# Fitting a nanobody to a NADAR domain-containing protein

A binder at this site must cope with mixed chemistry: charged groups, which are costly to bury without a partner, lie near greasy side chains. The target is a NADAR domain-containing protein from a viral metagenome, and the binder is a nanobody. All structures and outcomes here are computed, with no experiment behind them.

Target: MAIAFSSKTEAYKEFSNFHPSPIVIDGISYRTVEHFFQSQKFPTSPELQAKIRDAPTPVGAKRMGKRPSPHFRADWDQVKEEIMLKGLKAKFQDPILAALLKSTGTAFLQEASPWDSYWGTGKGCGRNRMGILLMQVRTGLNV

Starting binder: DVQLVESGGGLVQPGGSLRLSCAASESISSTNIYAWYRQGPGEQRELVAVIFRNDYTVYADSVKGRFTISRDNAKNMVYLLMSNLRPEDTAVYYCNRGRFGPWGQGTQVTVSS

Co-folded model of the target and the binder:
């Protein structure tokens, strides 16, 4: 009925943005969706984007993306889901990851993140936007 | 690195059957993904079959209905049962834990009359 995932769960850890998933978007390589997502916060600073892209870990990329910066795009809240969806579509072009996502059938997907009520479920009432976008990508694979 | 050893290949007539085995050096029960790939002469390596932790399976169109992937967690084994073999199934077959290397030596399957 429902599948809860995180970077720390044994099952379905591959759905986490932290999972190693080399992707190429607009000719640029990223180690994970997290690296891509965080870099897109700073479109007017190629230097900061490169530092985020080159972070050794997705945790490091996330920390850099959370630091205050005058280069942070003012429209982030309006575009962040579109940017996330772009990263997820690139990730799930991998045939194995696509098959794994398809294998979940019609199950409801939830990002089990107690500290994130927007992308994850938070403490139970979160918006689960990550799970919703993953299910949107899954629907596109079944066509 | 995790060691995966393929075996069970050989020479077989068209229409014949073989069962390939993949022995893992570590427990396979916690791993979400095992896959069989193959590489024919002068070809790129291609995905043949996948089995996931929930026993969901996916097959390449060229082998659907003829090949069956399975696993035995107690024996740390993944299998590929190949039936109704055709000359175009001739390849070196590789077992892998998902999407990236390392790759083993593989096992040669040759389908010839």
């Amino acid at each position: 009925m429902a599948i809860a995932f995180s970077s720390k769960t044994e099952a379905y850890k591959e759905f986490s943005n932290f999972h190693p998933s080399p992707i190429v978007i607009d000719g640029i390589s990223y180690r994970t969706v997290e690296h891509f997502f965080q870099s897109q916060k700073f479109p007017t600073s190629p230097e900061l984007q490169a530092k985020i892209r080159d972070a050794p870990t997705p945790v490091g990329a996330k920390r850099m993306g959370k630091r205050p910066s005058p280069h942070f795009r003012a429209d982030w809240d309006q575009v962040k889901e579109e940017i996330m969806l772009k990263g997820l579509k690139a990730k799930f072009q991998d045939p194995i990851l696509a098959a794994l996502l398809k294998s979940t059938g019609t199950a409801f997907l939830q990002e089990a993140s107690p500290w994130d009520s927007y992308w994850g479920t938070g403490k139970g009432c979160g918006r689960n936007r990550m799970g919703i976008l993953l299910m949107q990508v899954r629907t596109g694979l079944n066509v | 690195d995790v060691q995966l050893v393929e075996s069970g290949g050989g020479l077989v007539q068209p229409g014949g059957s073989l069962r390939l085995s993949c022995a893992a050096s570590e427990s396979i029960s916690s791993t979400n993904i095992y896959a069989w790939y193959r590489q024919g002469p002068g070809e790129q390596r291609e995905l043949v079959a996948v089995i996931f932790r929930n026993d969901y399976t996916v097959y390449a169109d060229s082998v659907k209905g003829r090949f069956t992937i399975s696993r035995d967690n107690a024996k740390n084994m993944v299998y590929l049962l190949m039936s109704n073999l055709r000359p175009e199934d001739t390849a070196v077959y590789y077992c892998n834990r998902g999407r990236f290397g390392p790759w083993g030596q593989g096992t040669q399957v040759t389908v010839s009359s």

Numbering runs sequentially along each chain, not by an antibody scheme. Each round mutates the baseline, meaning the best design so far. The starting binder has no reliably modelled position on the target.

## Round 1: N to D at position 32

The D32 form of the binder is predicted to grip the target less tightly. The mutation adds negative charge to CDR1, but neither form docks convincingly, so no contact explains the loss.

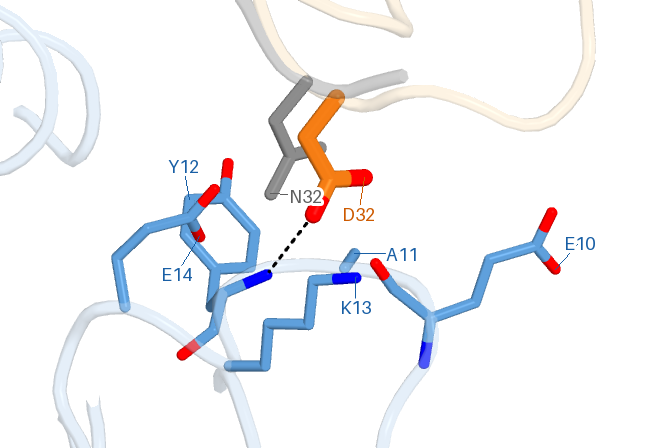
N to D at position 32 near target E10 to E14, with the old side chain gray, the new one orange and target residues blue. Only one of the repeated predictions is pictured each time, with dashes for its possible hydrogen bonds; some don't hold up in repeat predictions, and the text doesn't count them.

## Round 2: Y to E at position 56

The E56 variant is dropped, with worse predicted binding. A carboxylate replaces an aromatic ring in CDR2, and the binder's placement stays uncertain.

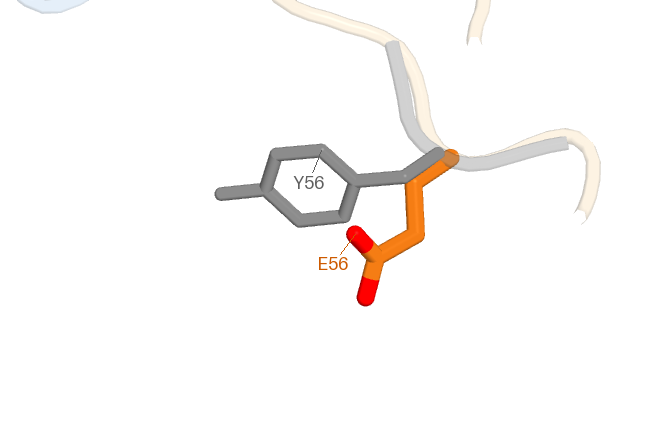
Y to E at position 56, old binder overlaid on the new pose, with no target residue close enough to draw.

## Round 3: R to H at position 53

This mutation appears inconsequential for predicted binding. It does give a credible pose, in which CDR2's H53 rests against target K13 and hydrogen-bonds to E14 and the E10 backbone. Those contacts bring no clear gain, so R53 stays.

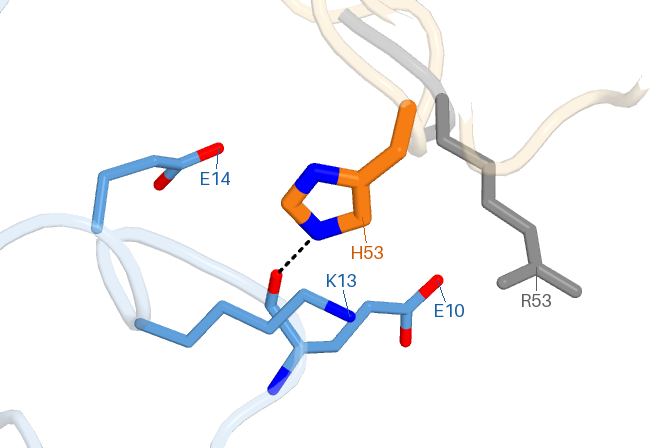
R to H at position 53 near target E10, K13 and E14, old binder overlaid on the new pose.

## Round 4: F to N at position 52

With this mutation, predicted binding goes down. A small amide replaces a hydrophobic ring in CDR2, though neither version is placed firmly enough to show why that hurts.

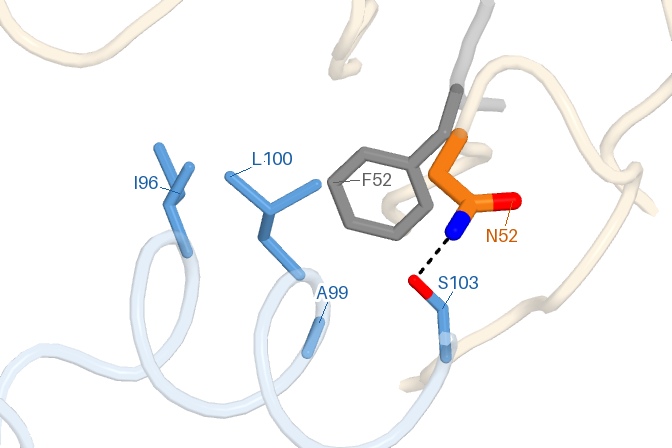
F to N at position 52 near target I96, A99, L100 and S103.

## Round 5: R to M at position 99

The M99 variant is a weaker predicted binder than the baseline. CDR3 keeps a long side chain but loses a positive charge and hydrogen-bond donors. The pose remains unresolved.

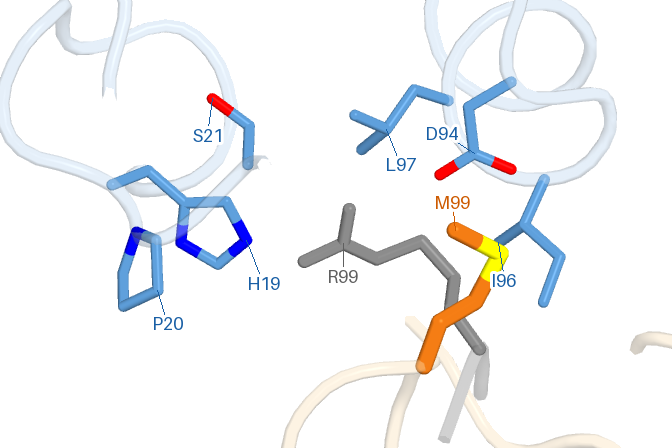
R to M at position 99 near target H19, D94, I96 and L97.

## Round 6: F to G at position 100

The G100 form is expected to hold the target less tightly. Glycine removes a ring from CDR3 and loosens the backbone, but without a dependable pose the cause is unclear. The starting design remains the baseline.

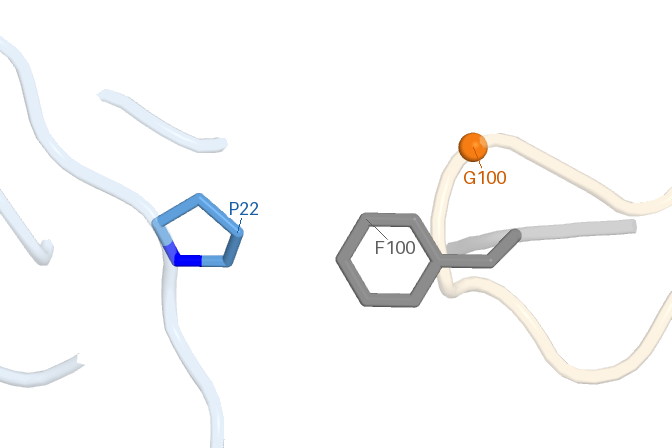
F to G at position 100 near target P22.

## Round 7: F to Y at position 52

The Y52 variant is a keeper, with better predicted binding, and becomes the baseline. The binder now settles into a definite pose. Y52 lies against the target's helical I96 and L100 and hydrogen-bonds to their backbone. Tyrosine probably suits this spot by combining a ring for the greasy side chains with a hydroxyl for the main chain, whereas F and N each offer only part of that chemistry.

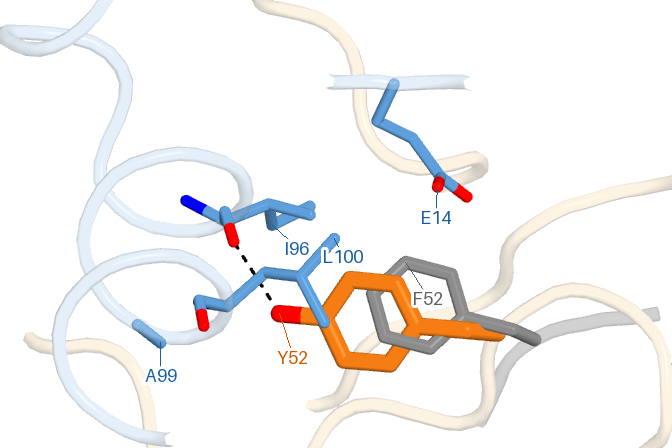
F to Y at position 52 near target E14, I96, A99 and L100, old binder overlaid on the new pose.

## Round 8: Y to I at position 56

This mutation appears beneficial to predicted binding and is carried forward. Binder Y56 touched target L100 and hydrogen-bonded to S103, while I56 leans on the target's loop residue Y12. A compact hydrophobic group may fit better here than either tyrosine or a charged glutamate.

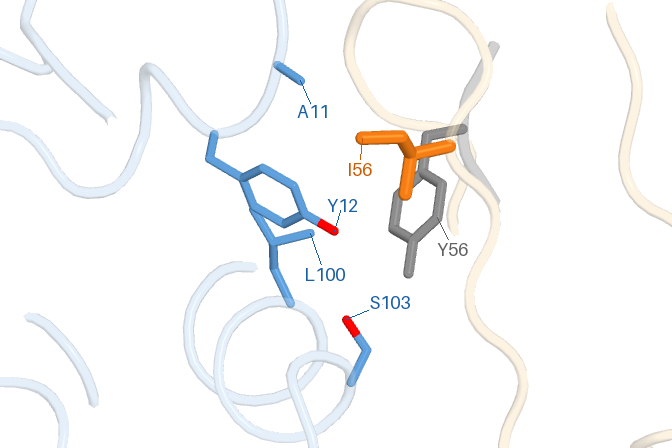
Y to I at position 56 near target A11, Y12, L100 and S103.

## Round 9: R to S at position 53

Make this mutation and predicted binding goes up, so S53 joins the baseline. Binder R53 lay along target K13, formed a salt bridge with E14 and hydrogen-bonded to H19. S53 hydrogen-bonds to the target's E10 backbone, and to E14 through both side chain and backbone.

Elsewhere, binder Y52 gains contact with target E14, while binder L47 loses target P95. A small polar residue may let CDR2 sit closer than R or H allows, outweighing the lost salt bridge.

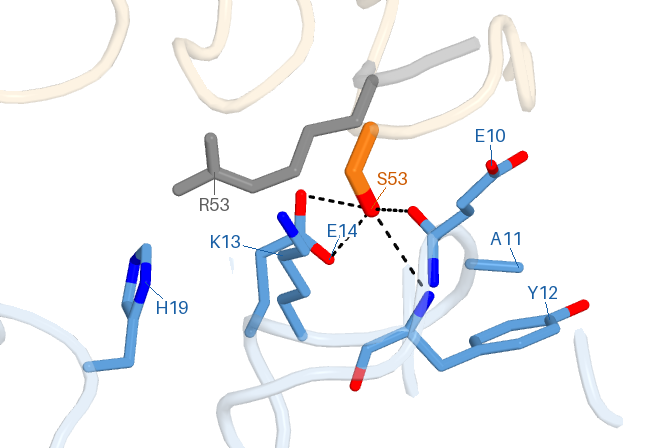
R to S at position 53 near target E10, K13, E14 and H19.

## Round 10: S to V at position 53

The V53 variant is a far weaker predicted binder than the baseline. Valine touches target K13 but makes none of serine's hydrogen bonds, and binder Y52 loses its contact with E14. A new hydrogen bond from binder R99 to the target's P22 backbone does not compensate. Small size alone seems insufficient, so S53 stays.

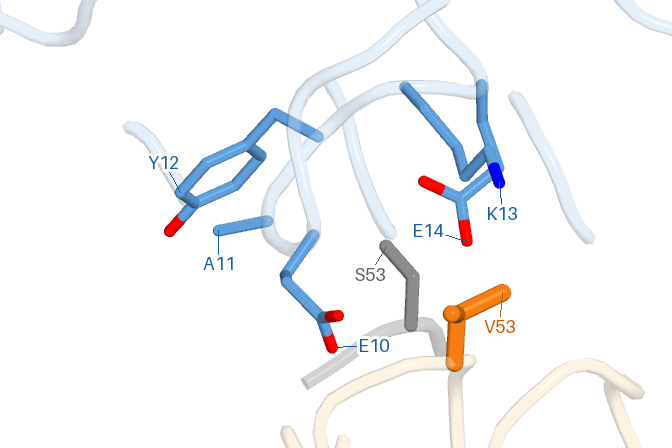
S to V at position 53 near target E10 to E14.

## Round 11: G to A at position 101

The A101 form is predicted to grip more tightly and becomes the baseline. Neither residue at this CDR3 position keeps contact with the target, although binder A35 now meets target I96 and binder V50 no longer does. The effect may be indirect, perhaps through a stiffer loop.

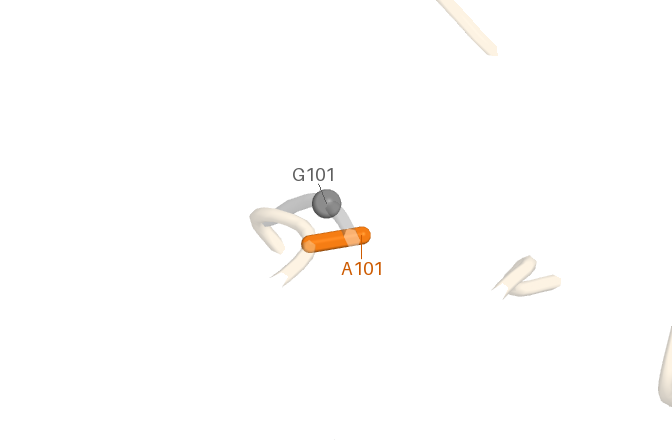
G to A at position 101, old binder overlaid on the new pose, with no target residue close enough to draw.

## Round 12: Y to L at position 52

The L52 variant is dropped, with much worse predicted binding. Y52 nestled against target E14, I96 and L100 and hydrogen-bonded to the helix backbone, but with leucine the pose becomes uncertain. Hydrophobicity apparently cannot replace the ring and hydroxyl together.

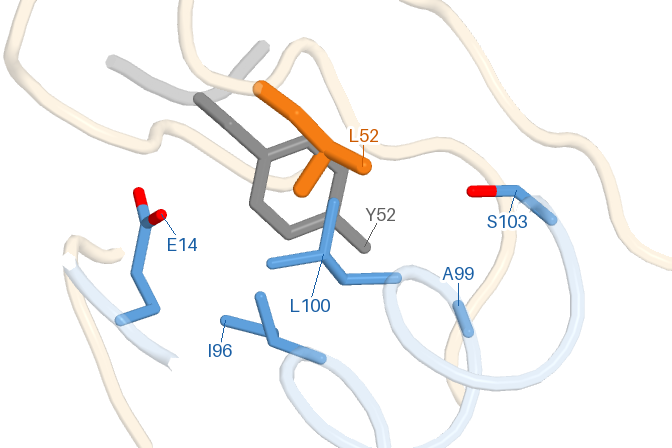
Y to L at position 52 near target E14, I96, A99 and L100.

## Round 13: S to V at position 53

Repeated with A101 present, this mutation appears strongly detrimental to predicted binding. V53 touches target E14 and keeps its own backbone hydrogen bond to it, but loses serine's other bonding to E14 and E10 and its contact with K13. Binder N54 also leaves target A11. The missing hydroxyl is again a likely cause, and S53 is retained.

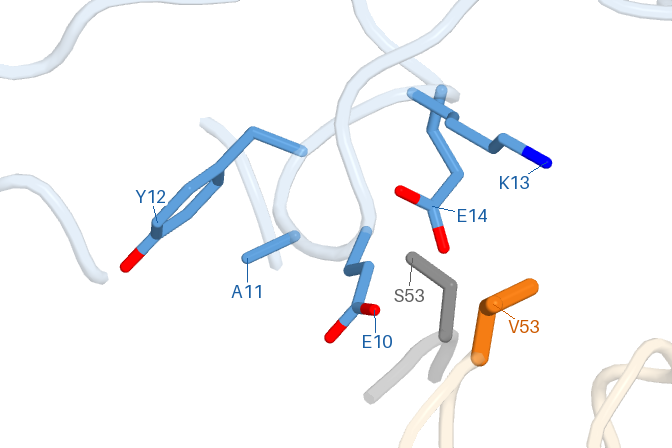
S to V at position 53 beside target E10 to E14.

## Round 14: R to S at position 99

With serine here, predicted binding falls. Binder R99 stretches along target Q93 and D94, hydrogen-bonding to Q93 and the A90 backbone, whereas S99 only hydrogen-bonds to D94. Since methionine also fared worse, both reach and a polar, charged tip probably matter. R99 stays.

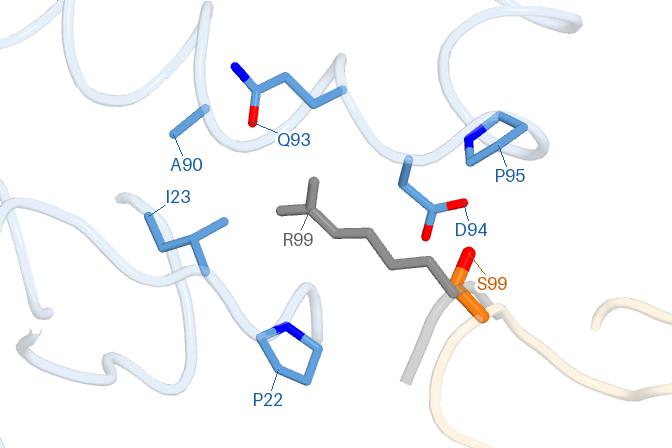
R to S at position 99 near target A90, Q93 and D94.

## Round 15: G to T at position 98

The T98 variant is a weaker predicted binder than the baseline and is discarded. In CDR3, G98 grazes target D94 and I96, and T98 only brushes I96. Such faint contacts explain little, though a branched side chain may strain the loop.

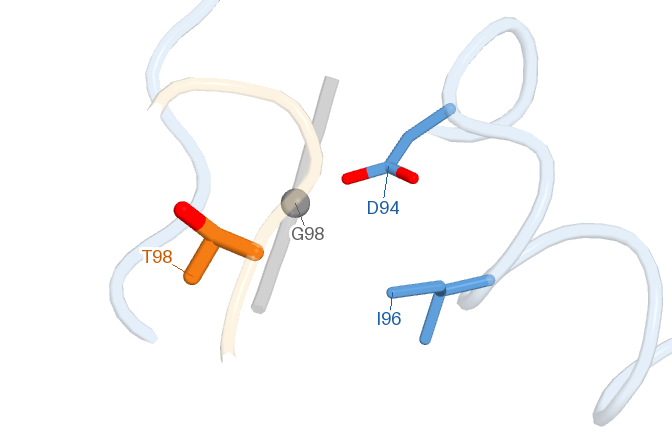
G to T at position 98 near target D94 and I96.

## Round 16: N to G at position 54

The G54 form is predicted to hold the target more tightly and is kept. In CDR2, N54 rested against target E10 and A11, while G54 makes a backbone-to-backbone hydrogen bond with E10. Glycine's flexibility and lack of a side chain may let the main chains meet.

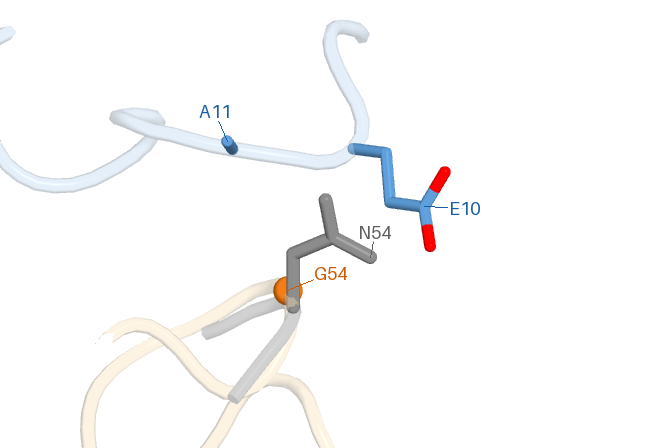
N to G at position 54 near target E10 and A11.

## The resulting binder

The best design carries Y52, S53, G54, I56 and A101. It has a confidently modelled interface and far better predicted binding than the start.

Final binder: DVQLVESGGGLVQPGGSLRLSCAASESISSTNIYAWYRQGPGEQRELVAVIYSGDITVYADSVKGRFTISRDNAKNMVYLLMSNLRPEDTAVYYCNRGRFAPWGQGTQVTVSS

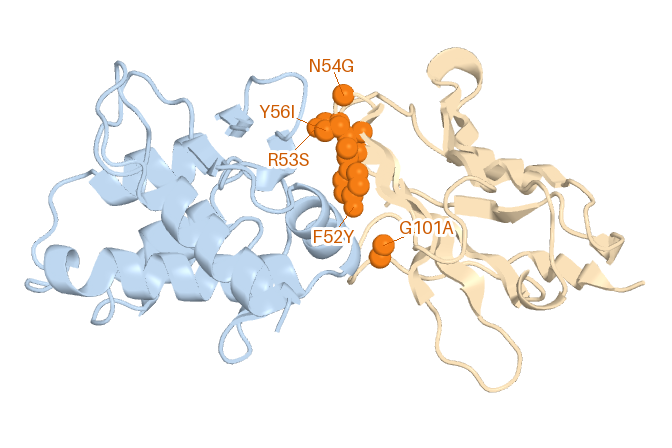
The final complex, target pale blue and binder pale orange, with side chains that differ from the start as orange spheres.

## What this target wants

The predictions favor a CDR2 that bridges the target's hydrophobic helix and its E10 to E14 stretch. Binder position 52 wants tyrosine, to cover I96 and L100 and bond to their backbone. Position 53 wants a small hydroxyl-bearing residue for E14 and the nearby backbone, now at Y12. Glycine suits 54, and a compact hydrophobe at 56 fits against target A11 and Y12.

In CDR3, the models favor arginine at 99 against target Q93 and D94, F100 against target P22 and V24, glycine at 98 and alanine at 101. Binder I33, A35, Y37 and L47 also surround target I96, though none was varied.

The predictions argue most strongly against leucine at 52 and valine at 53. They also disfavor shortening or neutralizing R99, threonine at 98 and, on evidence from uncertain poses, N52, G100 or acids at 32 and 56.